Interviewer: The target is an S4 domain protein from Eubacteriales: MKEVKRVFIDTDFIKLDNLLKLGGIVQTGGQAKVMIQNGEVTLNGYTCEMRNKKIKNGDKVETPNHIIEVYYK

The starting nanobody, numbered sequentially along its chain, is: QVQLVESGGGLVQAEGSLRLSCLVSGDLFSRRSVGWYRQAPGKQREFVARISPGGNTYYADSVRGRFTISKDNSKKTLYLQMGSLQPEDTAVYYCRLYGPDSYWGQGTQVTVSS

Structure prediction before any mutation:
């Protein structure tokens, strides 16, 4: 069962690579880039290979070991 | 459970063509990137091509211009059209369903004779 992390943002969106860093999934942008571009990340069930994808309120991002749920403050 | 089954491999002469297929069970096919890898004897498995859910395609430099990846969501089938084949294309070809939990087929042998 994957760990669920809830991330709250006070902007209109957060870029996918920044979300993975903010959520503690990876330590660096380079690590985020590798994970995303290797096709290991889904956004709302769809594989997303775009590190600059805009993630918004209600989006669900899944990685190998975590699920990230994004909410507006 | 997701299963991937490759077919279409075989022996072909240099400069020949071959079409590989990969049938993917389950409901994830249209939502995931899918692609092809290959492994030649004594070498590591390497990326060949992939196609995103939105239809964008990506190719390794060694196959660009010679191979064409495509898919048919209604048939849950991934294809690789291989043209201008050379002996160095000899490998076991694997299909992959991308995602947090990647799935792989068992592979199909392609042998290109000179």
């Amino acid at each position: 069962m994957k760990e669920v992390k809830r991330v709250f943002i006070d902007t209109d969106f957060i870029k996918l690579d920044n979300l993975l860093k903010l959520g503690g999934i990876v330590q660096t942008g380079g690590q985020a880039k590798v994970m995303i571009q290797n096709g290991e990340v889904t956004l709302n069930g769809y594989t997303c290979e775009m590190r600059n994808k805009k993630i918004k309120n209600g989006d669900k991002v899944e990685t190998p070991n975590h699920i990230i749920e994004v909410y507006y403050k | 459970q997701v299963q991937l089954v490759e077919s279409g491999g075989g022996l072909v002469q240099a400069e020949g063509s071959l079409r590989l297929s990969c049938l993917v069970s389950g409901d994830l096919f249209s939502r995931r990137s899918v692609g092809w890898y290959r492994q030649a004897p004594g070498k590591q498995r390497e990326f060949v091509a992939r196609i995103s859910p939105g239809g964008n395609t990506y190719y390794a430099d060694s196959v660009r211009g010679r191979f064409t990846i495509s898919k048919d969501n209604s048939k849950k089938t991934l294809y690789l059209q291989m043209g201008s084949l050379q002996p160095e294309d000899t490998a076991v070809y694997y299909c992959r369903l991308y995602g947090p939990d990647s799935y792989w087929g068992q592979g199909t042998q392609v042998t290109v004779s000179s």

Designer: The structures are computed rather than measured, so every effect on binding is a prediction.

Interviewer: The binder's P100, in CDR3, rests against target residues E40, T42, E62 and T63. What does P100Q do?

Designer: It is predicted to weaken binding sharply, and no reliable pose emerges. Proline's ring both provides a compact surface and restricts the backbone, and flexible glutamine probably replaces neither function.

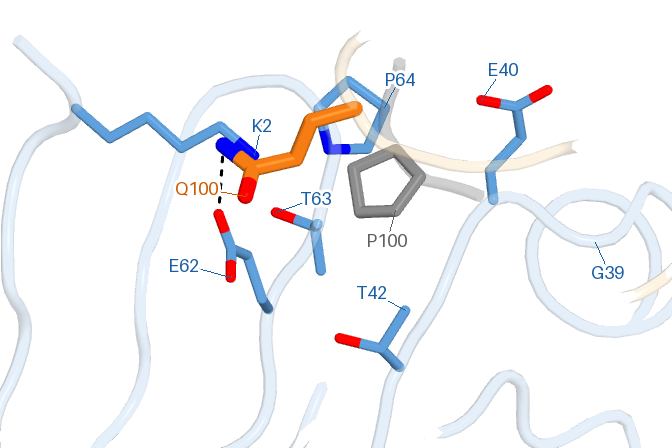
P100Q near target E40, T42, E62 and T63, with the old side chain gray, the new one orange and target residues blue. Dashes in these pictures mark polar contacts in a single prediction; only those that persist from model to model count as bonds in the text.

Interviewer: What about an aromatic ring against that same patch, with P100Y?

Designer: Predicted affinity falls steeply, again without a dependable placement. Tyrosine may be too large, and its ring does not restrain the loop as proline's does.

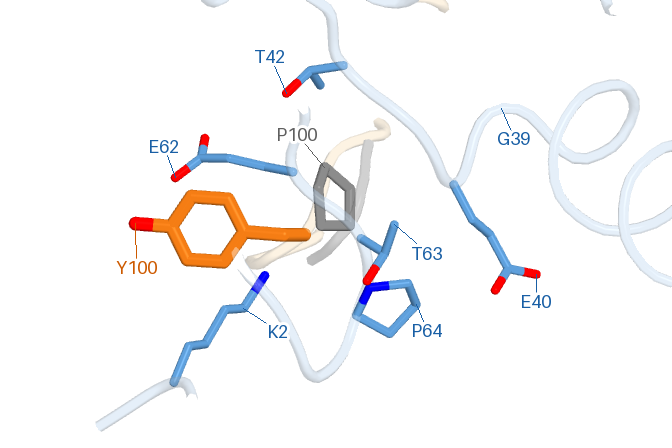
P100Y beside target E40, T42, E62 and T63.

Interviewer: In CDR3, R96 hydrogen-bonds to the backbone of target N38, and G99 makes a backbone-to-backbone bond with target G39. How does R96L with G99L fare?

Designer: The modelled interaction gets much weaker, and the pose is uncertain. Leucine cannot make arginine's side-chain bond and may crowd the glycine position, so either substitution could be responsible.

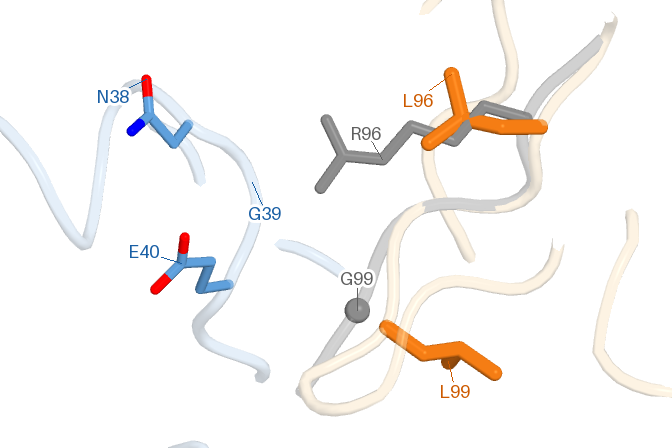
R96L and G99L laid onto the earlier pose, near target N38, G39 and E40.

Interviewer: In CDR1, R31 lies against target Y46 and pairs backbones with T47, while the binder's R32 touches target T42. What happens with R31E and R32K?

Designer: The pair is predicted to diminish binding greatly, leaving no trustworthy pose. Reversing a charge is the more drastic chemical change, but this mutant does not separate the two.

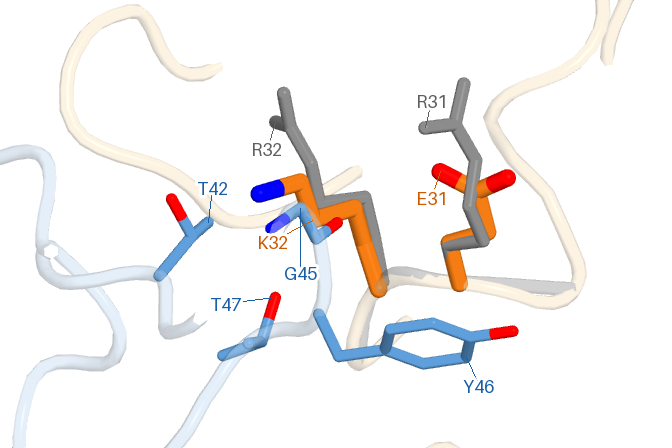
R31E and R32K laid onto the earlier pose, near target T42, Y46 and T47.

Interviewer: And P100L, where proline meets target E40, T42, E62 and T63?

Designer: Predicted affinity falls a long way, and the binder cannot be placed reliably. Hydrophobicity alone apparently does not replace proline's shape.

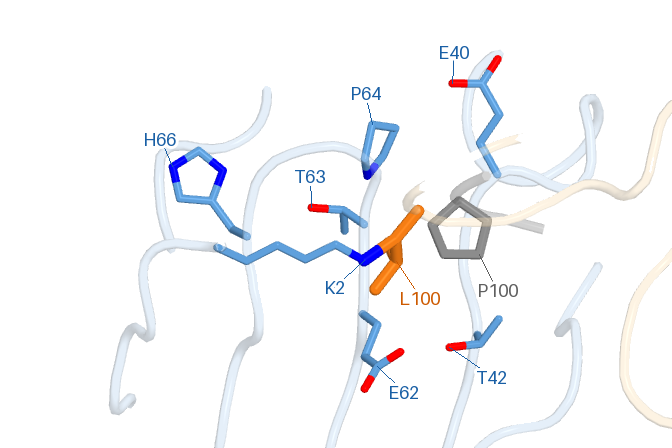
P100L beside target E40, T42, E62 and T63.

Interviewer: Y58 in CDR2 only grazes target E49, and the binder's G99 bonds to target G39. What about Y58H with G99H?

Designer: That mutant is predicted to weaken binding severely, and its pose is unresolved. A side chain at 99 might obstruct the close approach of the backbones, though Y58H could contribute.

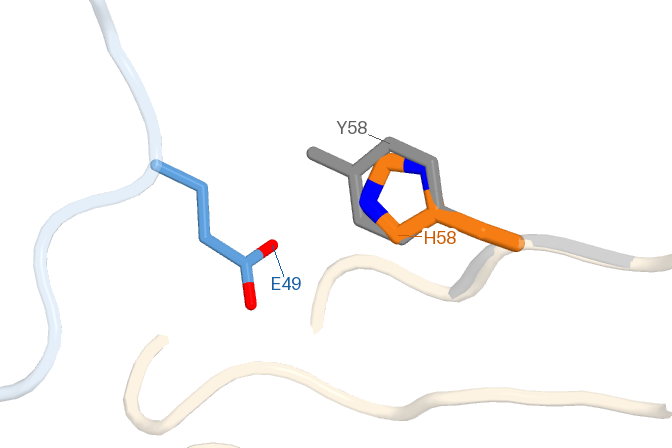
Y58H laid onto the earlier pose, near target E49.

Interviewer: What does R32H do, where the arginine leans on target T42?

Designer: It is predicted to boost binding, making this the best design so far. Histidine keeps the T42 contact and adds target T47. Its compact ring may sit better against the two threonines.

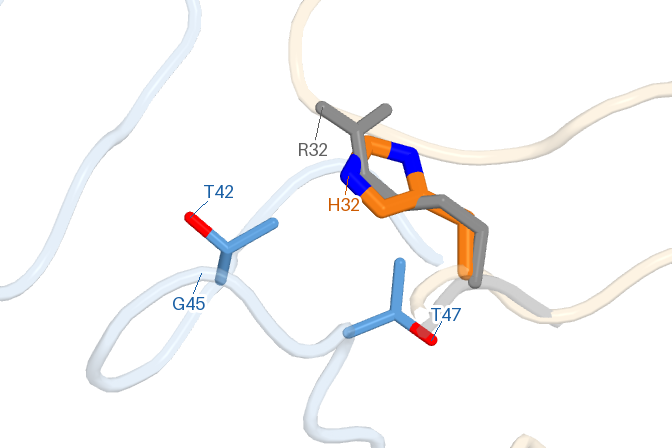
R32H near target T42, G45 and T47.

Interviewer: Next door, the binder's S33 hydrogen-bonds to target T47 and E49, with a backbone bond to T47 too. What comes of adding S33Q?

Designer: The modelled interaction gets far weaker, so serine stays. Without a credible pose, I can only suggest that the longer glutamine does not fit these surroundings.

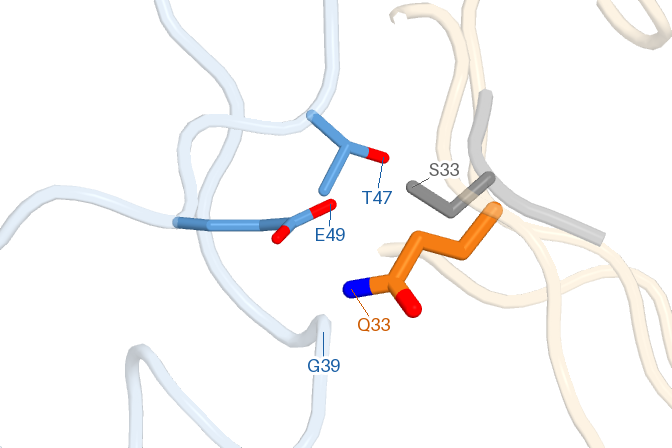
S33Q near target G39, T47 and E49.

Interviewer: S52 in CDR2 just brushes target E49, and Y98 in CDR3 covers target N38 and G39. How about S52G with Y98A?

Designer: Predicted affinity rises, and both join H32 in the best design so far. G52 has no persistent target contact, and A98 touches only G39. The contacts do not explain the gain, although smaller side chains may relieve crowding. Neither substitution can be credited alone.

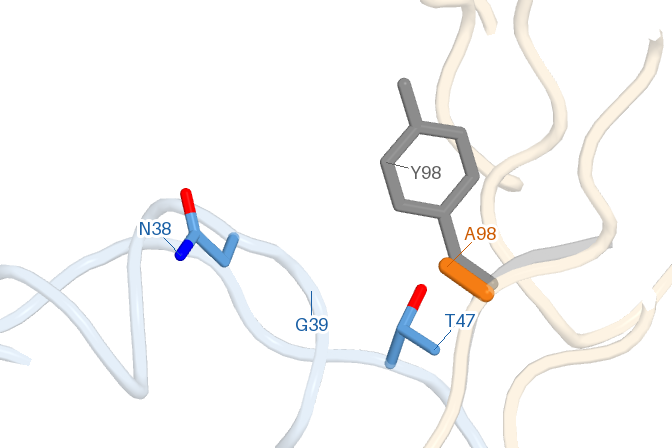
Y98A near target N38, G39 and T47.

Interviewer: In this design, S33 still bonds to target T47 and E49. What does S33Q do here?

Designer: Now it is predicted to strengthen binding, and it is carried forward. Glutamine keeps the backbone bond to T47 and a bond to E49, lies against target G39 and T47, and hydrogen-bonds to the backbone of target Q37.

Nearby, the binder's R50 gives up its packing and salt bridge with E49 for contact with Q37. The binder's P53 gains contact with T47, while H32 loses it. The same substitution has given opposite outcomes, so S52G, Y98A or both probably make room for glutamine.

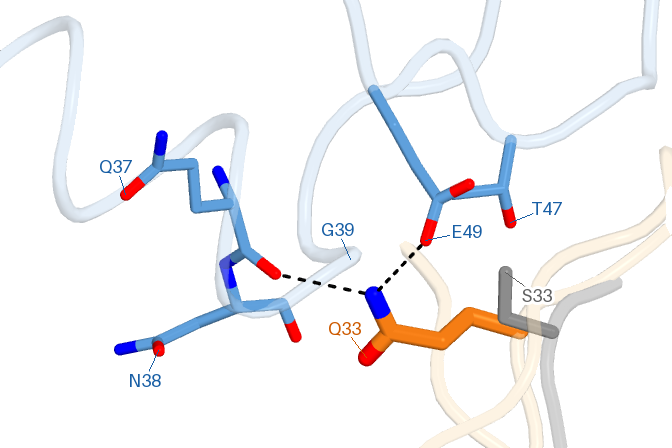
S33Q among target Q37, G39, T47 and E49.

Interviewer: The binder's P100 now sits against target T42, E62 and T63. How does P100L fare in this setting?

Designer: Predicted affinity falls sharply, with no convincing pose. The preference for proline seems to survive the changes elsewhere.

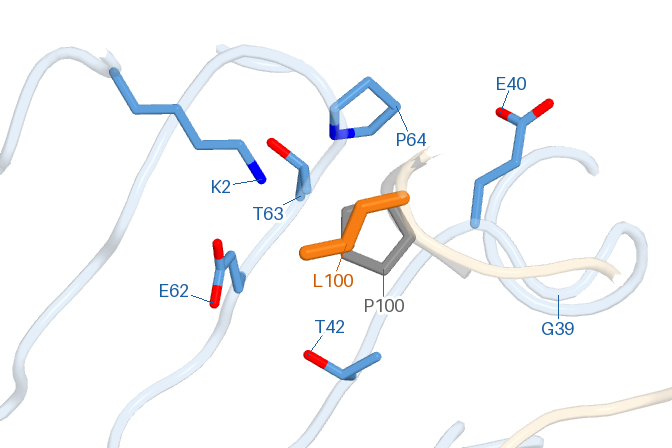
P100L beside target T42, E62 and T63.

Interviewer: What about R31P with G99A? The arginine contacts target Y46 and T47, and the glycine bonds to target G39.

Designer: Together they are predicted to diminish binding greatly. P31 keeps both contacts, but A99 loses its hold on the target. The binder's H32 and Q33 lose packing against T42 and T47 respectively, while P100 picks up target E40 and P64. Even a methyl group at 99 may disrupt the backbone pairing, though R31P could also be costly.

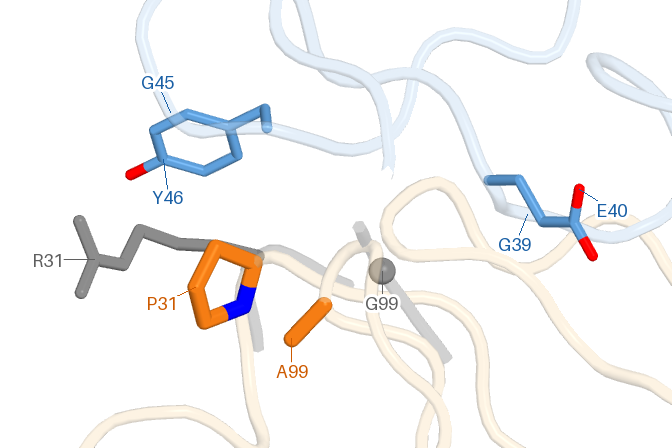
R31P and G99A near target G39, E40, G45 and Y46.

Interviewer: The binder's H32 touches target T42, and its R96 bonds to the backbone of target N38. What do H32Q and R96L do?

Designer: The modelled interaction gets much weaker. Q32 still touches T42, but L96 makes no lasting contact. Although the binder's P100 gains target E40, Q33 loses its bonds to target Q37 and E49 and its contact with G39. Removing arginine's hydrogen bond may loosen this region, but H32Q cannot be ruled out.

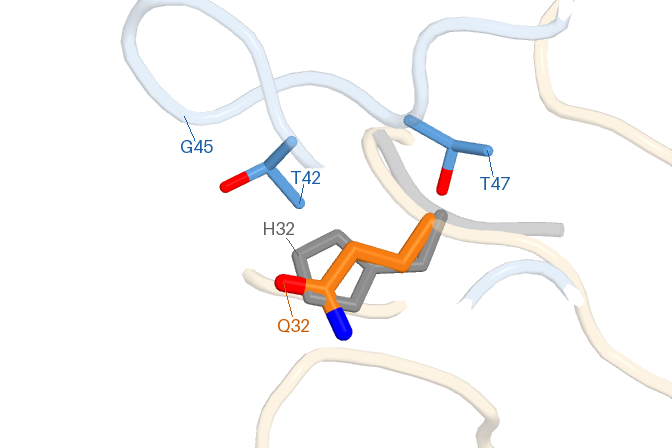
H32Q near target T42, G45 and T47.

Interviewer: And R31Y with R50K? The first arginine meets target Y46 and T47, and the second rests on target Q37 and bonds to its backbone.

Designer: Predicted affinity falls steeply. Y31 keeps the old contacts, while K50 keeps only the hydrogen bond. The binder's Q33 loses target Q37 and G39. Lysine may support this cluster less well than arginine's broad, flat tip, though the two effects are entangled.

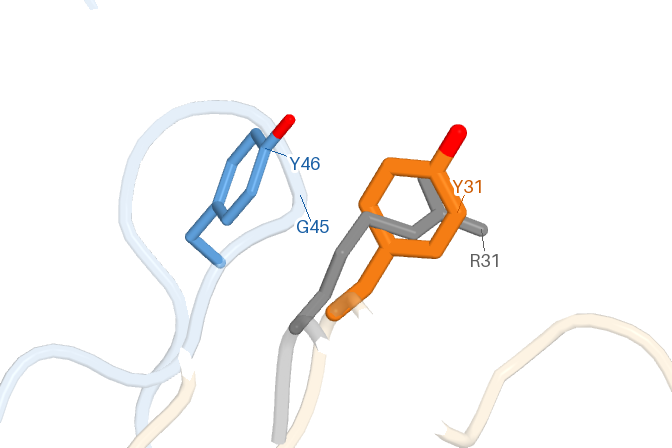
R31Y beside target G45 and Y46.

Interviewer: What does R31Y do alone, at that same contact with target Y46 and T47?

Designer: It too is predicted to weaken binding greatly, so the loss does not require R50K. Tyrosine preserves the packing and backbone bond, while the binder's R50 stops packing against target Q37. That small shift hardly explains the result; arginine's charge or flexibility may matter.

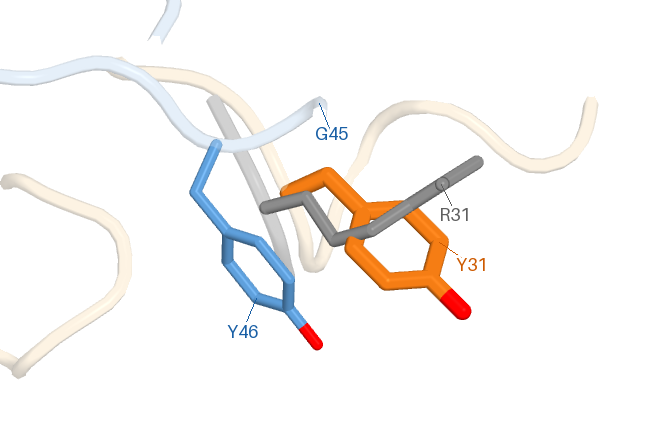
R31Y with target G45 and Y46.

Interviewer: P53 in CDR2 touches target T47, and P100 in CDR3 meets target T42, E62 and T63. How does P53S with P100H turn out?

Designer: The modelled interaction gets far weaker. S53 hydrogen-bonds to the T47 backbone, and H100 keeps E62 and T63 but loses T42. The binder's H32 also moves from T42 to T47. Uncovering T42 may outweigh the new bond, but P53S could have its own cost.

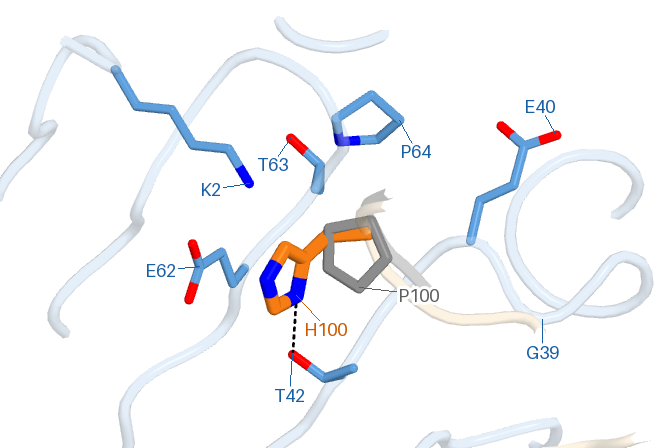
P100H beside target T42, E62 and T63.

Interviewer: What about R31E by itself, where arginine meets target Y46 and T47?

Designer: It is predicted to diminish binding sharply. Both contacts remain, though the binder's Q33 loses target G39. A negative charge may be unwelcome at a target site that includes E40, E49 and E62.

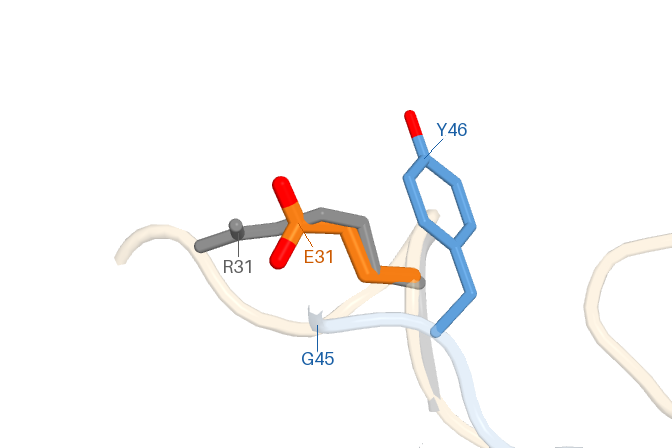
R31E beside target G45 and Y46.

Interviewer: And R31W, replacing that same arginine against target Y46?

Designer: Predicted affinity falls a long way. Tryptophan keeps Y46 and the T47 backbone bond and even adds target G45, so the contacts do not account for it. Every replacement at 31 removes a positive charge, which is a plausible common cause.

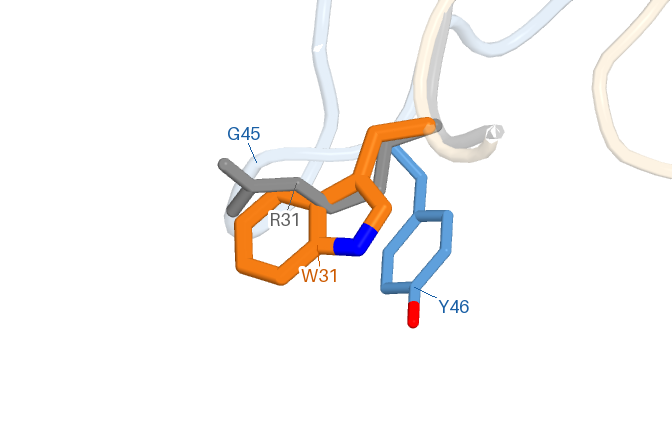
R31W beside target G45 and Y46.

Interviewer: What does P100H do alone, where proline touches target T42, E62 and T63?

Designer: It is predicted to weaken binding severely, even without P53S. Histidine gains a hydrogen bond to target K2 and keeps E62 and T63, but both it and the binder's H32 lose T42. As with the other replacements here, proline's compact, rigid shape seems to be what is missing.

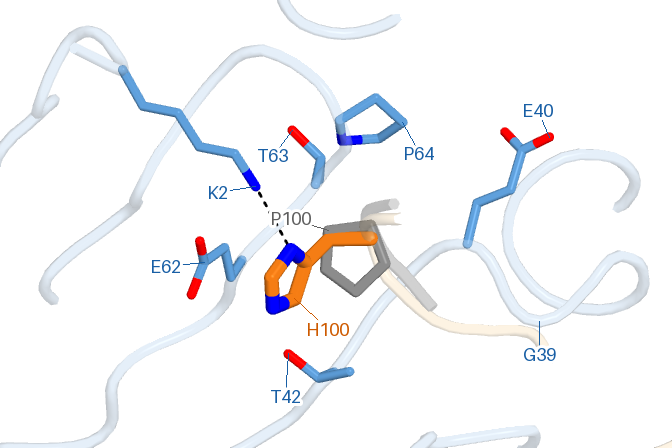
P100H near target K2, T42, E62 and T63.

Interviewer: Which design is best overall?

Designer: The one carrying R32H, S33Q, S52G and Y98A, whose predicted affinity is far above the start's and whose interface is modelled with confidence: QVQLVESGGGLVQAEGSLRLSCLVSGDLFSRHQVGWYRQAPGKQREFVARIGPGGNTYYADSVRGRFTISKDNSKKTLYLQMGSLQPEDTAVYYCRLAGPDSYWGQGTQVTVSS

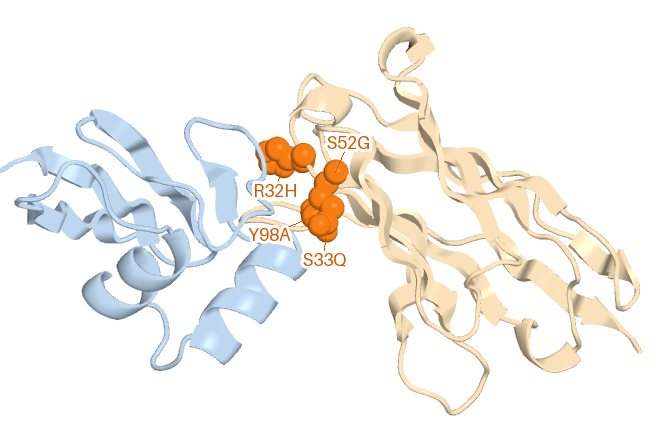
The whole final complex, with the target pale blue, the binder pale orange and side chains that differ from the start as orange spheres.

Interviewer: What does this target want from a binder?

Designer: The predictions favor hydrogen bonds to its exposed backbone: binder R31 to target T47, Q33 and R50 to target Q37, R96 to target N38, and G99 to target G39. They also favor compact rings against target T42, from histidine at 32 and proline at 100. Glutamine at 33 is favored only once the small G52 and A98 are in place, though which of them matters is unresolved.

Single substitutions argue against aromatic or acidic residues in place of R31, and against glutamine, tyrosine, leucine or histidine in place of P100. Keeping R50, P53, R96 and G99 also looks prudent, but that evidence comes only from paired substitutions. In these models, an extra contact does not make up for losing the arginine at 31 or the proline at 100.